A binder at this site had to cover aromatic and aliphatic side chains, displayed mostly on strands, while accommodating the hydroxyl groups and lysine charges among them. The target was a TNase-like domain-containing protein, and the binder was a nanobody. All structures and outcomes here came from computation, and none was tested in the laboratory.

Target sequence: MYKYKAKLIRVIDGDTIDVMVDLGFDTWVKKRVRLAHIDAYECRTRNKAHKKKGLAAKARLEEVLKEGEEFTLTSLGVGKYGRCIGEVQLSKRYIRNDKYHGKSINEMLVKEGHAKRI

Starting nanobody: QVQLQESGGGLVQAGGSLRLSCAASGRTSGIIMMAWFRQTPGKEREFVAAIGWPDGMLLYADSVKGRLTISRGNAKNTVSLQMNVLKPDDTAVYYCAARASIGGKLQNYWGQGTQVTVSS

A model of the two together, with the target as the first chain:
Amino acid sequence: MYKYKAKLIRVIDGDTIDVMVDLGFDTWVKKRVRLAHIDAYECRTRNKAHKKKGLAAKARLEEVLKEGEEFTLTSLGVGKYGRCIGEVQLSKRYIRNDKYHGKSINEMLVKEGHAKRI
Amino acid sequence: QVQLQESGGGLVQAGGSLRLSCAASGRTSGIIMMAWFRQTPGKEREFVAAIGWPDGMLLYADSVKGRLTISRGNAKNTVSLQMNVLKPDDTAVYYCAARASIGGKLQNYWGQGTQVTVSS
């Protein structure tokens, strides 16, 4: 089993977040997570159209991931720079009242046009 | 239901290296993470490093970044902590820990600890 309880520290861009991971033992450890299977535009680019799309993806992720709110992180592996390659499950408030039916935030971003599947 | 046994502690001079090992036994099929913690006199137990058992995710405390390395051992259900460029401040009792799903419940297990002493 590779599912972890986690909380958001901050959104870096539309496919990268910093989180606190609950290891048990009353211990939470910071980890950078790259959202698996998707690619969003970068927020830090000189291409104005790409930057606008990247900031929109980041803003959407900030809207659905509230600081201090617990979520499930599924770790799929280790990627570039030692990042966790992961899927983030939508919070309970989106499961019942959102068309995503408990789907991942990764999938939400693709469906909403903020990221492409890779 | 999971037993943990540390080994490899001892006395080492500053700048030296030491390798700790921890073997898990009992109901080990449910282990999802193994970790190292340490406790110095007068301080609370602090996290050192962890490895996710199914996924291999590595986590380190900032205080040990680049000097201490957690890895799977060659023996089944074994983890190692390679400790390089040791400092007197690394002196502590080092505890192996495991988190396991047993009967659908997450349980925490601790070893008895092994003393590491770094002399100047």
């Amino acid at each position: 089993m590779y599912k972890y309880k986690a909380k958001l520290i901050r959104v870096i861009d539309g496919d990268t977040i910093d989180v606190m991971v609950d290891l048990g033992f009353d211990t939470w450890v910071k980890k950078r997570v790259r959202l698996a299977h998707i690619d969003a535009y970068e927020c830090r680019t000189r291409n104005k159209a790409h930057k606008k799309k990247g900031l929109a993806a980041k803003a959407r992720l900030e809207e659905v991931l509230k600081e201090g709110e617990e979520f499930t992180l599924t770790s799929l592996g280790v990627g570039k720079y030692g990042r966790c390659i992961g899927e983030v499950q939508l919070s309970k408030r989106y499961i019942r009242n959102d068309k995503y039916h408990g789907k991942s935030i990764n999938e939400m971003l693709v469906k909403e046009g903020h990221a492409k599947r890779i | 239901q999971v037993q943990l046994q540390e080994s490899g502690g001892g006395l080492v001079q500053a700048g030296g290296s030491l390798r700790l090992s921890c073997a898990a036994s009992g109901r080990t099929s449910g282990i999802i993470m193994m970790a190292w913690f340490r406790q110095t006199p007068g301080k609370e137990r602090e996290f050192v490093a962890a490895i996710g058992w199914p996924d291999g995710m590595l986590l380190y405390a900032d205080s040990v970044k680049g000097r201490l390395t957690i890895s799977r051992g060659n023996a089944k259900n074994t983890v190692s902590l390679q400790m390089n460029v040791l400092k007197p401040d690394d002196t502590a009792v080092y505890y192996c820990a495991a988190r396991a799903s047993i009967g659908g419940k997450l349980q925490n297990y601790w070893g008895q600890g092994t003393q590491v002493t770094v002399s100047s």

Numbering is sequential along each chain, not by an antibody scheme. Initially, the nanobody's CDR3 loop and framework surrounded target Phe25, while CDR2 lay against target Tyr2, Tyr4, Lys31 and Ser75. Each step modified the parent sequence, meaning the best design so far, and edits were kept only when the design ranked higher. Edited residues always belong to the nanobody, and the partners they touch belong to the target.

The first step changed alanine 100 to valine, at a CDR3 position with no stable hold on the target. The edit was predicted to be neutral. Valine found no partner either, so its extra carbons probably had nothing to cover.

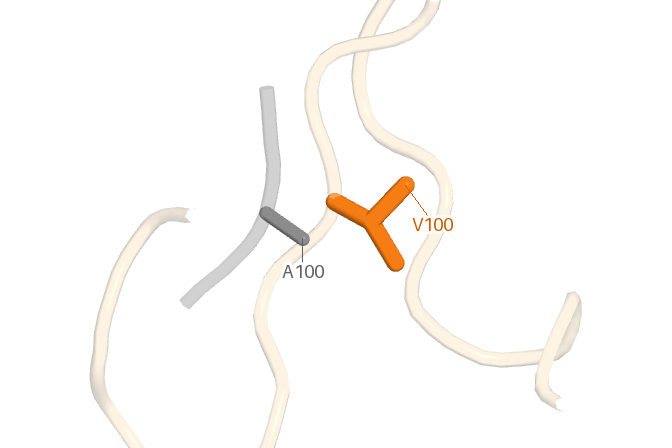
Alanine 100 to valine, with no target residue near enough to draw; close-ups show old side chains in gray, new ones in orange and target residues in blue. Throughout, dashed lines are the polar contacts of just the one model drawn; the text goes by what most predictions agree on, which may be fewer bonds.

Next came aspartate 55 to tyrosine, glycine 56 to lysine and arginine 99 to valine. In CDR2, Asp55 hydrogen-bonded to Tyr4 and Ser75 and Gly56 grazed Val78; in CDR3, Arg99 rested on Gly24 and Phe25. Computed binding hardly moved. Tyr55 lost those bonds and Val99 kept only Phe25, but Lys56 met Tyr2 and hydrogen-bonded to Ser75 and Leu76, possibly compensating.

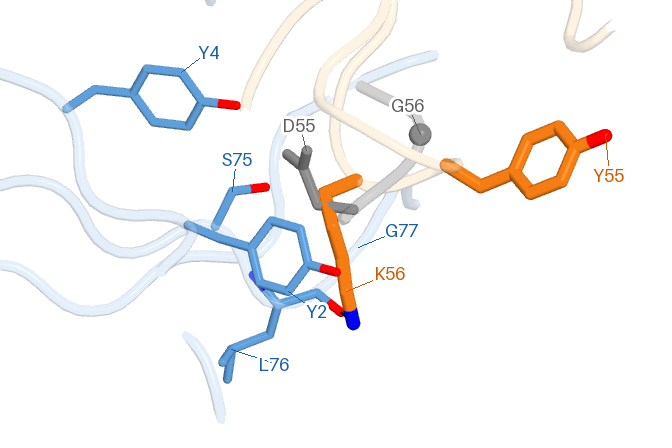
Aspartate 55 to tyrosine and glycine 56 to lysine, with target Tyr2, Tyr4, Ser75 and Leu76.

Step three paired proline 54 to arginine with methionine 57 to phenylalanine in CDR2. Pro54 touched Met1 and Tyr2, while Met57 lay against Tyr4, Lys31 and Cys84. The design ranked lower. Arg54 had no lasting contact, Phe57 added Val21, and nanobody Met33 traded Phe25 for Tyr4. A rigid ring may have fitted less well than flexible methionine, though it was not tested alone.

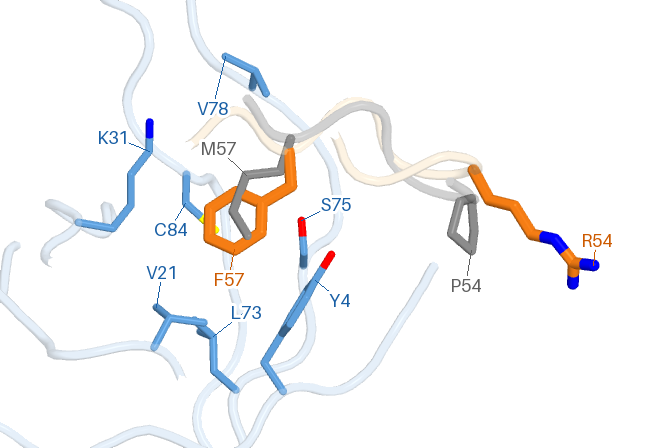
Methionine 57 to phenylalanine and proline 54 to arginine, with target Tyr4, Val21, Lys31 and Cys84.

Changing leucine 59 to glutamate altered a CDR2 side chain nestled against Leu23, Val29 and Lys31. This was expected to hurt. Glutamate formed a salt bridge with Lys31 but lost Leu23. The ion pair probably did not repay the lost nonpolar contact and the cost of stripping water from a carboxylate.

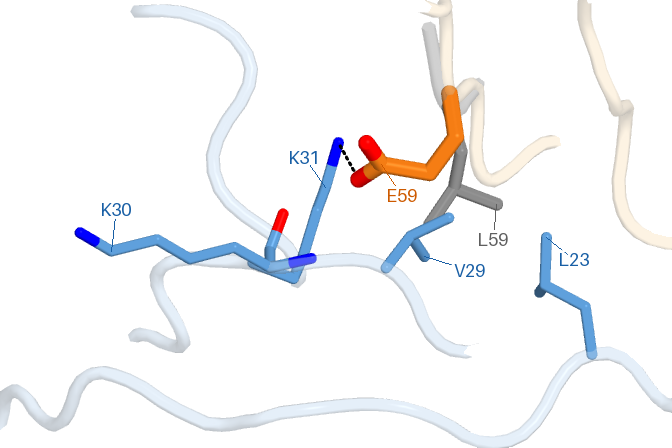
Leucine 59 to glutamate, with target Leu23, Val29 and Lys31.

Step five changed asparagine 108 to isoleucine, where CDR3 met Phe25. The variant was predicted to bind better and became the parent sequence. Ile108 still touched Phe25, nanobody Ala35 joined it there, and Asp55 reached Met1. A hydrocarbon side chain likely suited the phenyl ring better than a polar amide did.

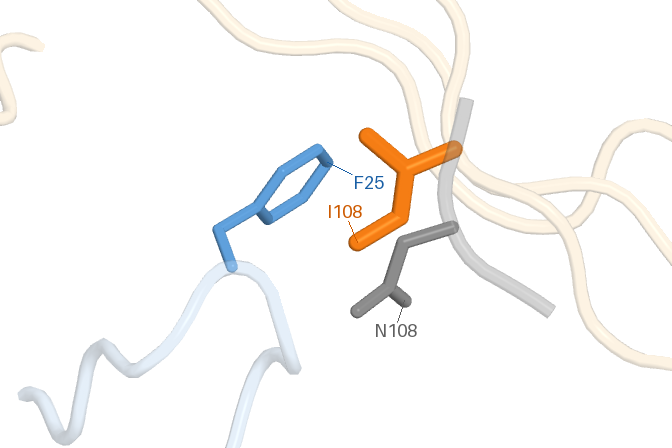
Asparagine 108 to isoleucine, with target Phe25.

Leucine 58 to asparagine was then combined with arginine 99 to tyrosine. Leu58 made a backbone hydrogen bond to Lys31, and Arg99 now lay along Leu23, Gly24 and Phe25, bonding to the Leu23 backbone. Computed binding went down. The nanobody docked differently, with Asn58 disengaged and Tyr99 bonded to the Leu8 backbone. Neither edit could be blamed individually.

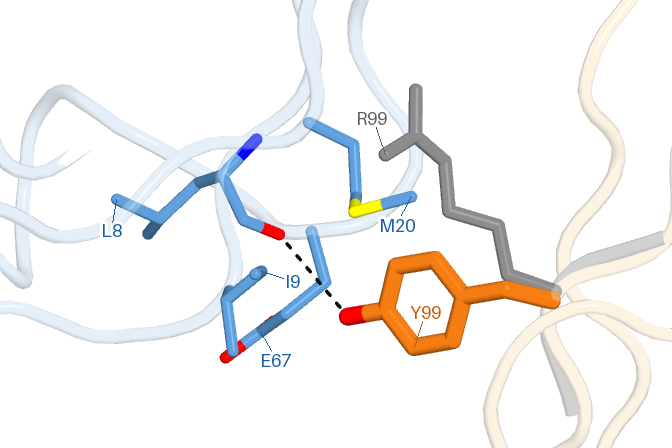
Arginine 99 to tyrosine, with the old binder overlaid on the new pose near target Leu8, Ile9, Met20 and Glu67.

Step seven changed alanine 98 to aspartate, arginine 99 to serine and isoleucine 108 to threonine. All three bordered Phe25, Ala98 only lightly. The design ranked far lower. Asp98 and Thr108 stayed by the ring, but Ser99 merely brushed Leu23 and Phe25, without the hydrogen bond. Together, the edits probably left this nonpolar patch less covered and in overly polar surroundings.

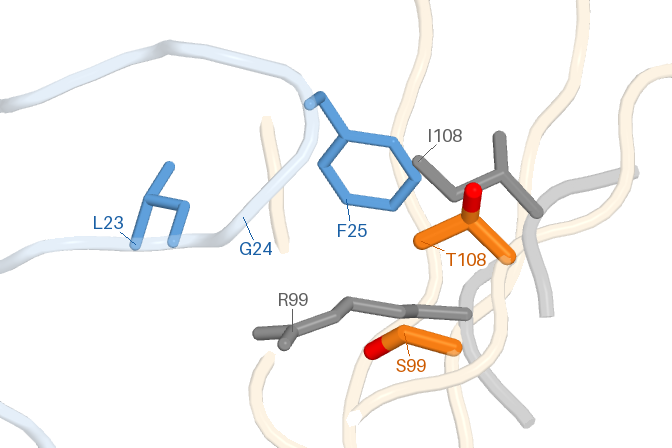
Arginine 99 to serine and isoleucine 108 to threonine, with target Leu23, Gly24 and Phe25.

Proline 54 to asparagine, aspartate 55 to glutamate and alanine 98 to glycine followed. Pro54 skimmed Met1 and Tyr2, Asp55 bonded to Tyr4 and Ser75, and Ala98 grazed Phe25. The combination was predicted to be deleterious. Positions 54 and 98 remained marginal, while Glu55 kept the Tyr4 bond but lost that to Ser75. The longer acid may have been poorly spaced to bridge both.

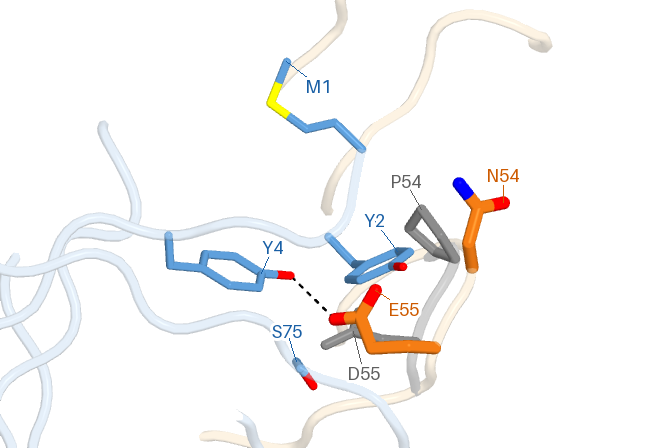
Aspartate 55 to glutamate and proline 54 to asparagine, with target Met1, Tyr2, Tyr4 and Ser75.

Step nine changed methionine 57 to glutamine, amid Tyr4, Lys31 and Cys84. Computed binding fell sharply, and the nanobody could not be placed reliably. Because glutamine is similar in length to methionine, the likely problem was a polar amide in a spot suited to a nonpolar thioether.

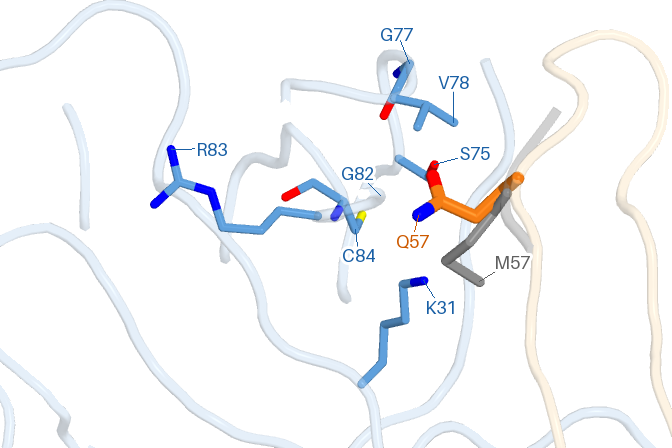
Methionine 57 to glutamine, overlaid on the earlier pose, with target Lys31, Val78 and Cys84.

Proline 54 to methionine came with isoleucine 108 to valine. The proline lightly touched Met1 and Tyr2, and the isoleucine leaned on Phe25. The ranking was essentially unchanged. Both replacements kept those partners, suggesting some tolerance for nonpolar side chains of different sizes.

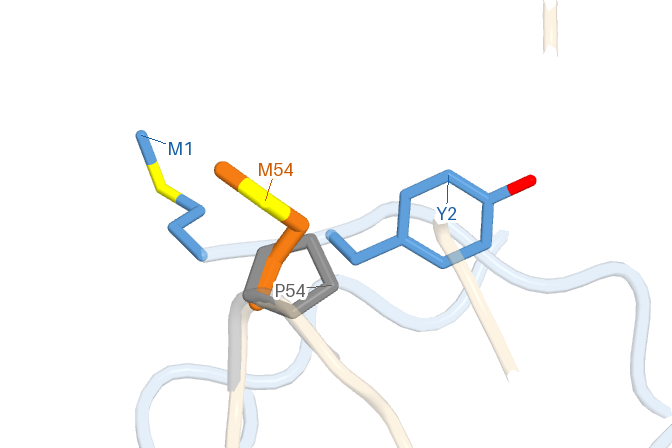
Proline 54 to methionine, with target Met1 and Tyr2.

In CDR1, step eleven changed isoleucine 32 to arginine and methionine 33 to isoleucine. Ile32 rested on Tyr2, and Met33 on Tyr4, Leu23 and Phe25. The pair was expected to help, and both were carried forward. Arg32 kept Tyr2, while Ile33 settled against Tyr2 and Leu23. Arginine can lie favorably against an aromatic ring and isoleucine may have fitted more snugly, but their contributions were not separated.

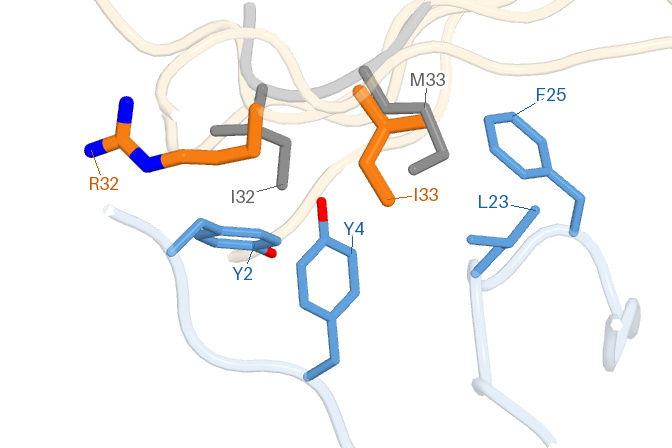
Methionine 33 to isoleucine and isoleucine 32 to arginine, with target Tyr2, Tyr4, Leu23 and Phe25.

The next edit, arginine 32 to tryptophan, replaced that new neighbor of Tyr2. The variant was predicted to bind worse. Trp32 touched both Tyr2 and Tyr4, but nanobody Ile33 lost Tyr2 and Asp55 lost its packing against Tyr4. The bulky indole seemingly gained contact at its neighbors' expense.

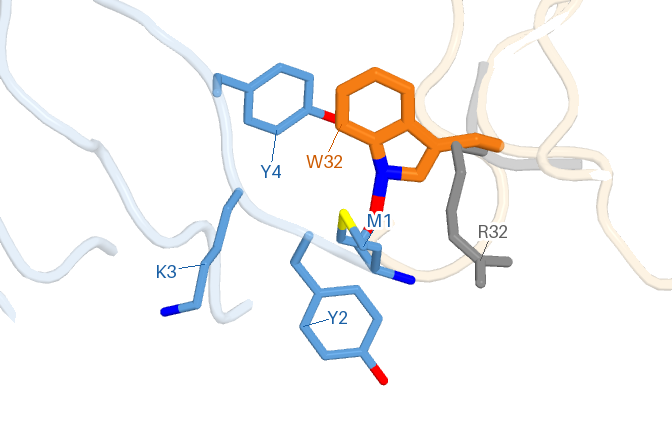
Arginine 32 to tryptophan, with target Tyr2 and Tyr4.

Step thirteen combined aspartate 55 to histidine with arginine 99 to tryptophan. Asp55 hydrogen-bonded to Tyr4 and Ser75, and Arg99 to the Leu23 backbone. The design ranked far below the parent sequence. No trustworthy placement emerged, so the idea that these rings disrupted two polar anchors remained an inference.

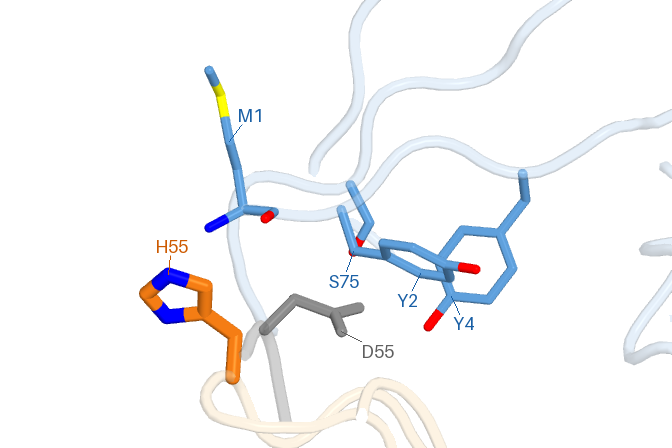
Aspartate 55 to histidine, overlaid on the earlier pose, with target Tyr4 and Ser75.

Isoleucine 33 to phenylalanine changed the CDR1 residue lying against Tyr2 and Leu23. It was predicted to be strongly deleterious. Phe33 retained Leu23 but exchanged Tyr2 for Tyr4. Since both side chains are hydrophobic, shape was the likelier cause, with a broad ring fitting poorly where aliphatic chains had been accommodated.

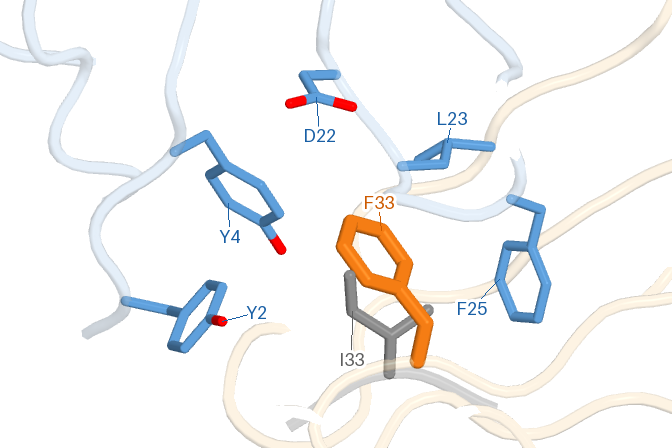
Isoleucine 33 to phenylalanine, with target Tyr2, Tyr4 and Leu23.

Step fifteen changed proline 54 to arginine alone, with the proline now resting on Tyr2. Computed binding went up, and the edit was kept. Arg54 only brushed Met1 and Tyr2, so its contacts did not explain the gain. The result cast suspicion on Phe57 in step three, although the parent sequence had since changed.

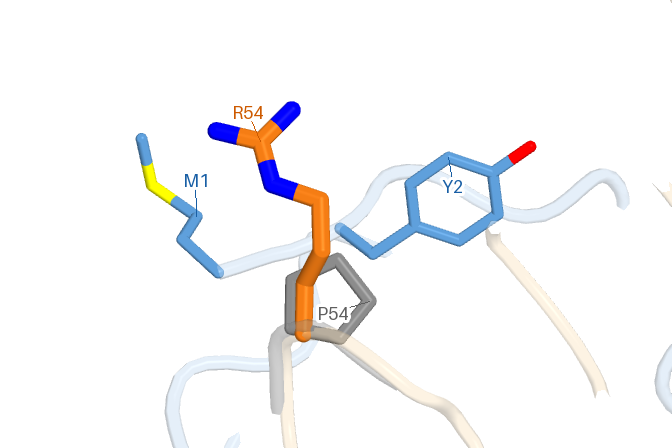
Proline 54 to arginine, with target Met1 and Tyr2.

Isoleucine 108 to valine was then tried by itself, shortening a side chain beside Phe25. It was expected to make little difference, and isoleucine stayed. Valine still reached the ring, so the missing carbon was apparently dispensable.

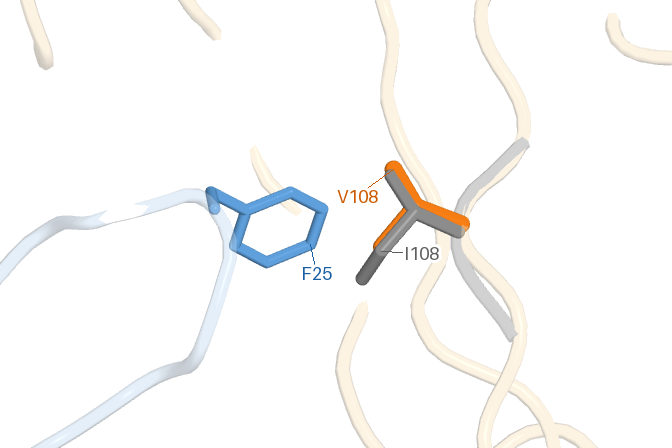
Isoleucine 108 to valine, with target Phe25.

Step seventeen changed glycine 30 to serine, leucine 59 to tyrosine and isoleucine 108 to tyrosine. Gly30 in CDR1 had no regular partner, Leu59 touched Leu23, Val29 and Lys31, and Ile108 touched Phe25. The design ranked higher and became the parent sequence. Ser30 remained unengaged. Tyr59 kept leucine's partners, added Val21 and Tyr4, and hydrogen-bonded to the latter, while Tyr108 covered Gly24 and Phe25. Nanobody Met57 shifted from Tyr4 to Val78, and Arg99 gained a bond to Tyr2. The tyrosines plausibly extended the packing, but no edit could be credited alone.

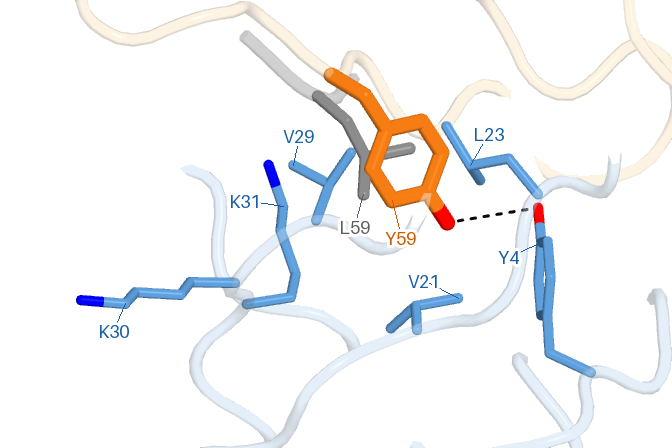
Leucine 59 to tyrosine, with target Tyr4, Val21, Leu23, Val29 and Lys31.

Arginine 32 to tyrosine was paired with tyrosine 59 to glycine. Arg32 lay on Tyr2, and Tyr59 spanned Tyr4, Val21, Leu23, Val29 and Lys31. The variant was predicted to bind much worse. Tyr32 kept Tyr2, but Gly59 scarcely reached Val29, and nanobody Arg54 lost a backbone bond to Met1 present in the parent sequence. Removing the ring at 59 probably left a cavity, though Tyr32 may also have contributed.

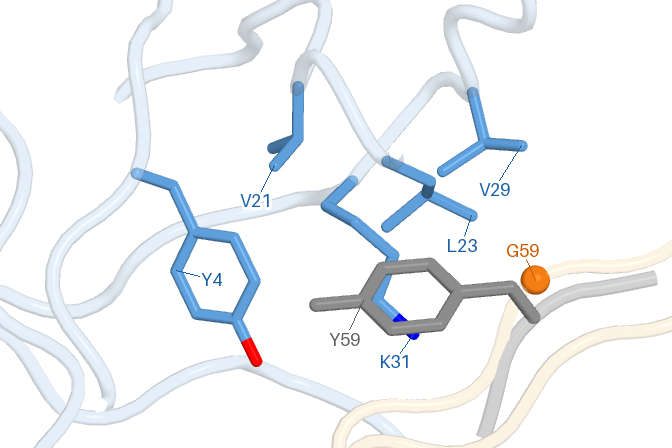
Tyrosine 59 to glycine, with target Tyr4, Val21, Leu23, Val29 and Lys31.

Step nineteen changed alanine 50 to tryptophan, aspartate 55 to threonine and leucine 58 to aspartate, all in CDR2. Ala50 grazed Leu23, Asp55 bonded to Tyr4 and Ser75, and Leu58 made its backbone bond to Lys31. Computed binding dropped steeply. The docking was too uncertain to interpret, though crowding at 50 and lost bonds at 55 were plausible causes.

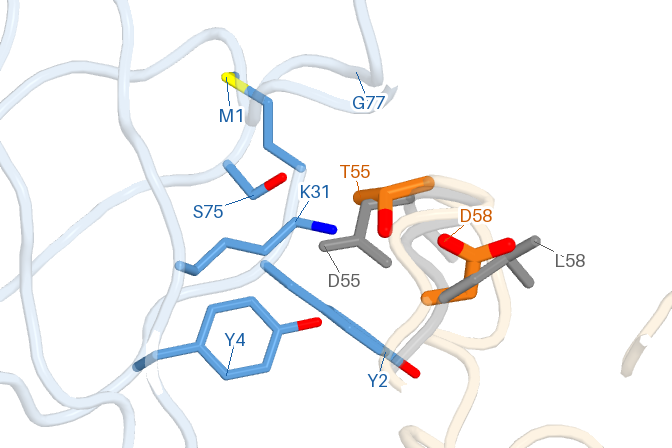
Aspartate 55 to threonine and leucine 58 to aspartate, overlaid on the earlier pose, with target Tyr4, Lys31 and Ser75.

The best design came from step seventeen and carried Ser30, Arg32, Ile33, Arg54, Tyr59 and Tyr108. It ranked far above the start, with a confidently predicted interface.

Final nanobody: QVQLQESGGGLVQAGGSLRLSCAASGRTSSIRIMAWFRQTPGKEREFVAAIGWRDGMLYYADSVKGRLTISRGNAKNTVSLQMNVLKPDDTAVYYCAARASIGGKLQYYWGQGTQVTVSS

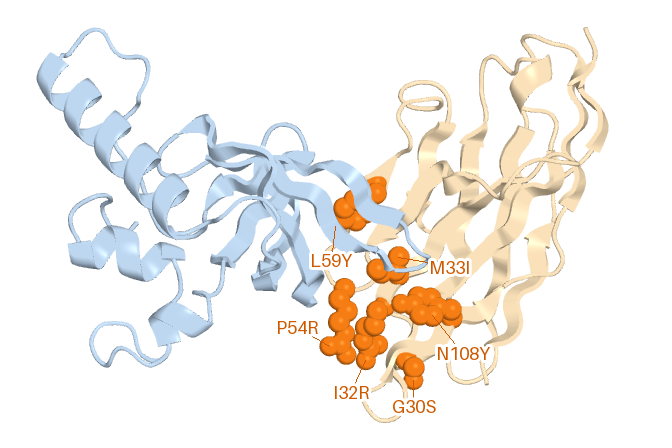
The final complex, with the target pale blue, the binder pale orange and side chains that differ from the start as orange spheres.

The predictions favored a nonpolar enclosure for target Phe25, built from nanobody Phe37, Ala97, Trp110 and a hydrophobic or aromatic residue at 108. Over target Leu23 and Val29, they favored substantial uncharged side chains, supplied by nanobody Phe47, which was never varied, and Tyr59. Methionine suited position 57, and arginine with isoleucine suited 32 and 33 beside target Tyr2. Arg54 was preferred for unclear reasons. The best design also retained polar anchors: Asp55 to target Tyr4 and Ser75, Arg99 to target Tyr2 and Leu23, and the backbone at 58 to target Lys31. The predictions argued against an amide at 57, an acid or a missing side chain at 59, bulky rings at 32 and 33, and making several CDR3 residues around target Phe25 small and polar at once.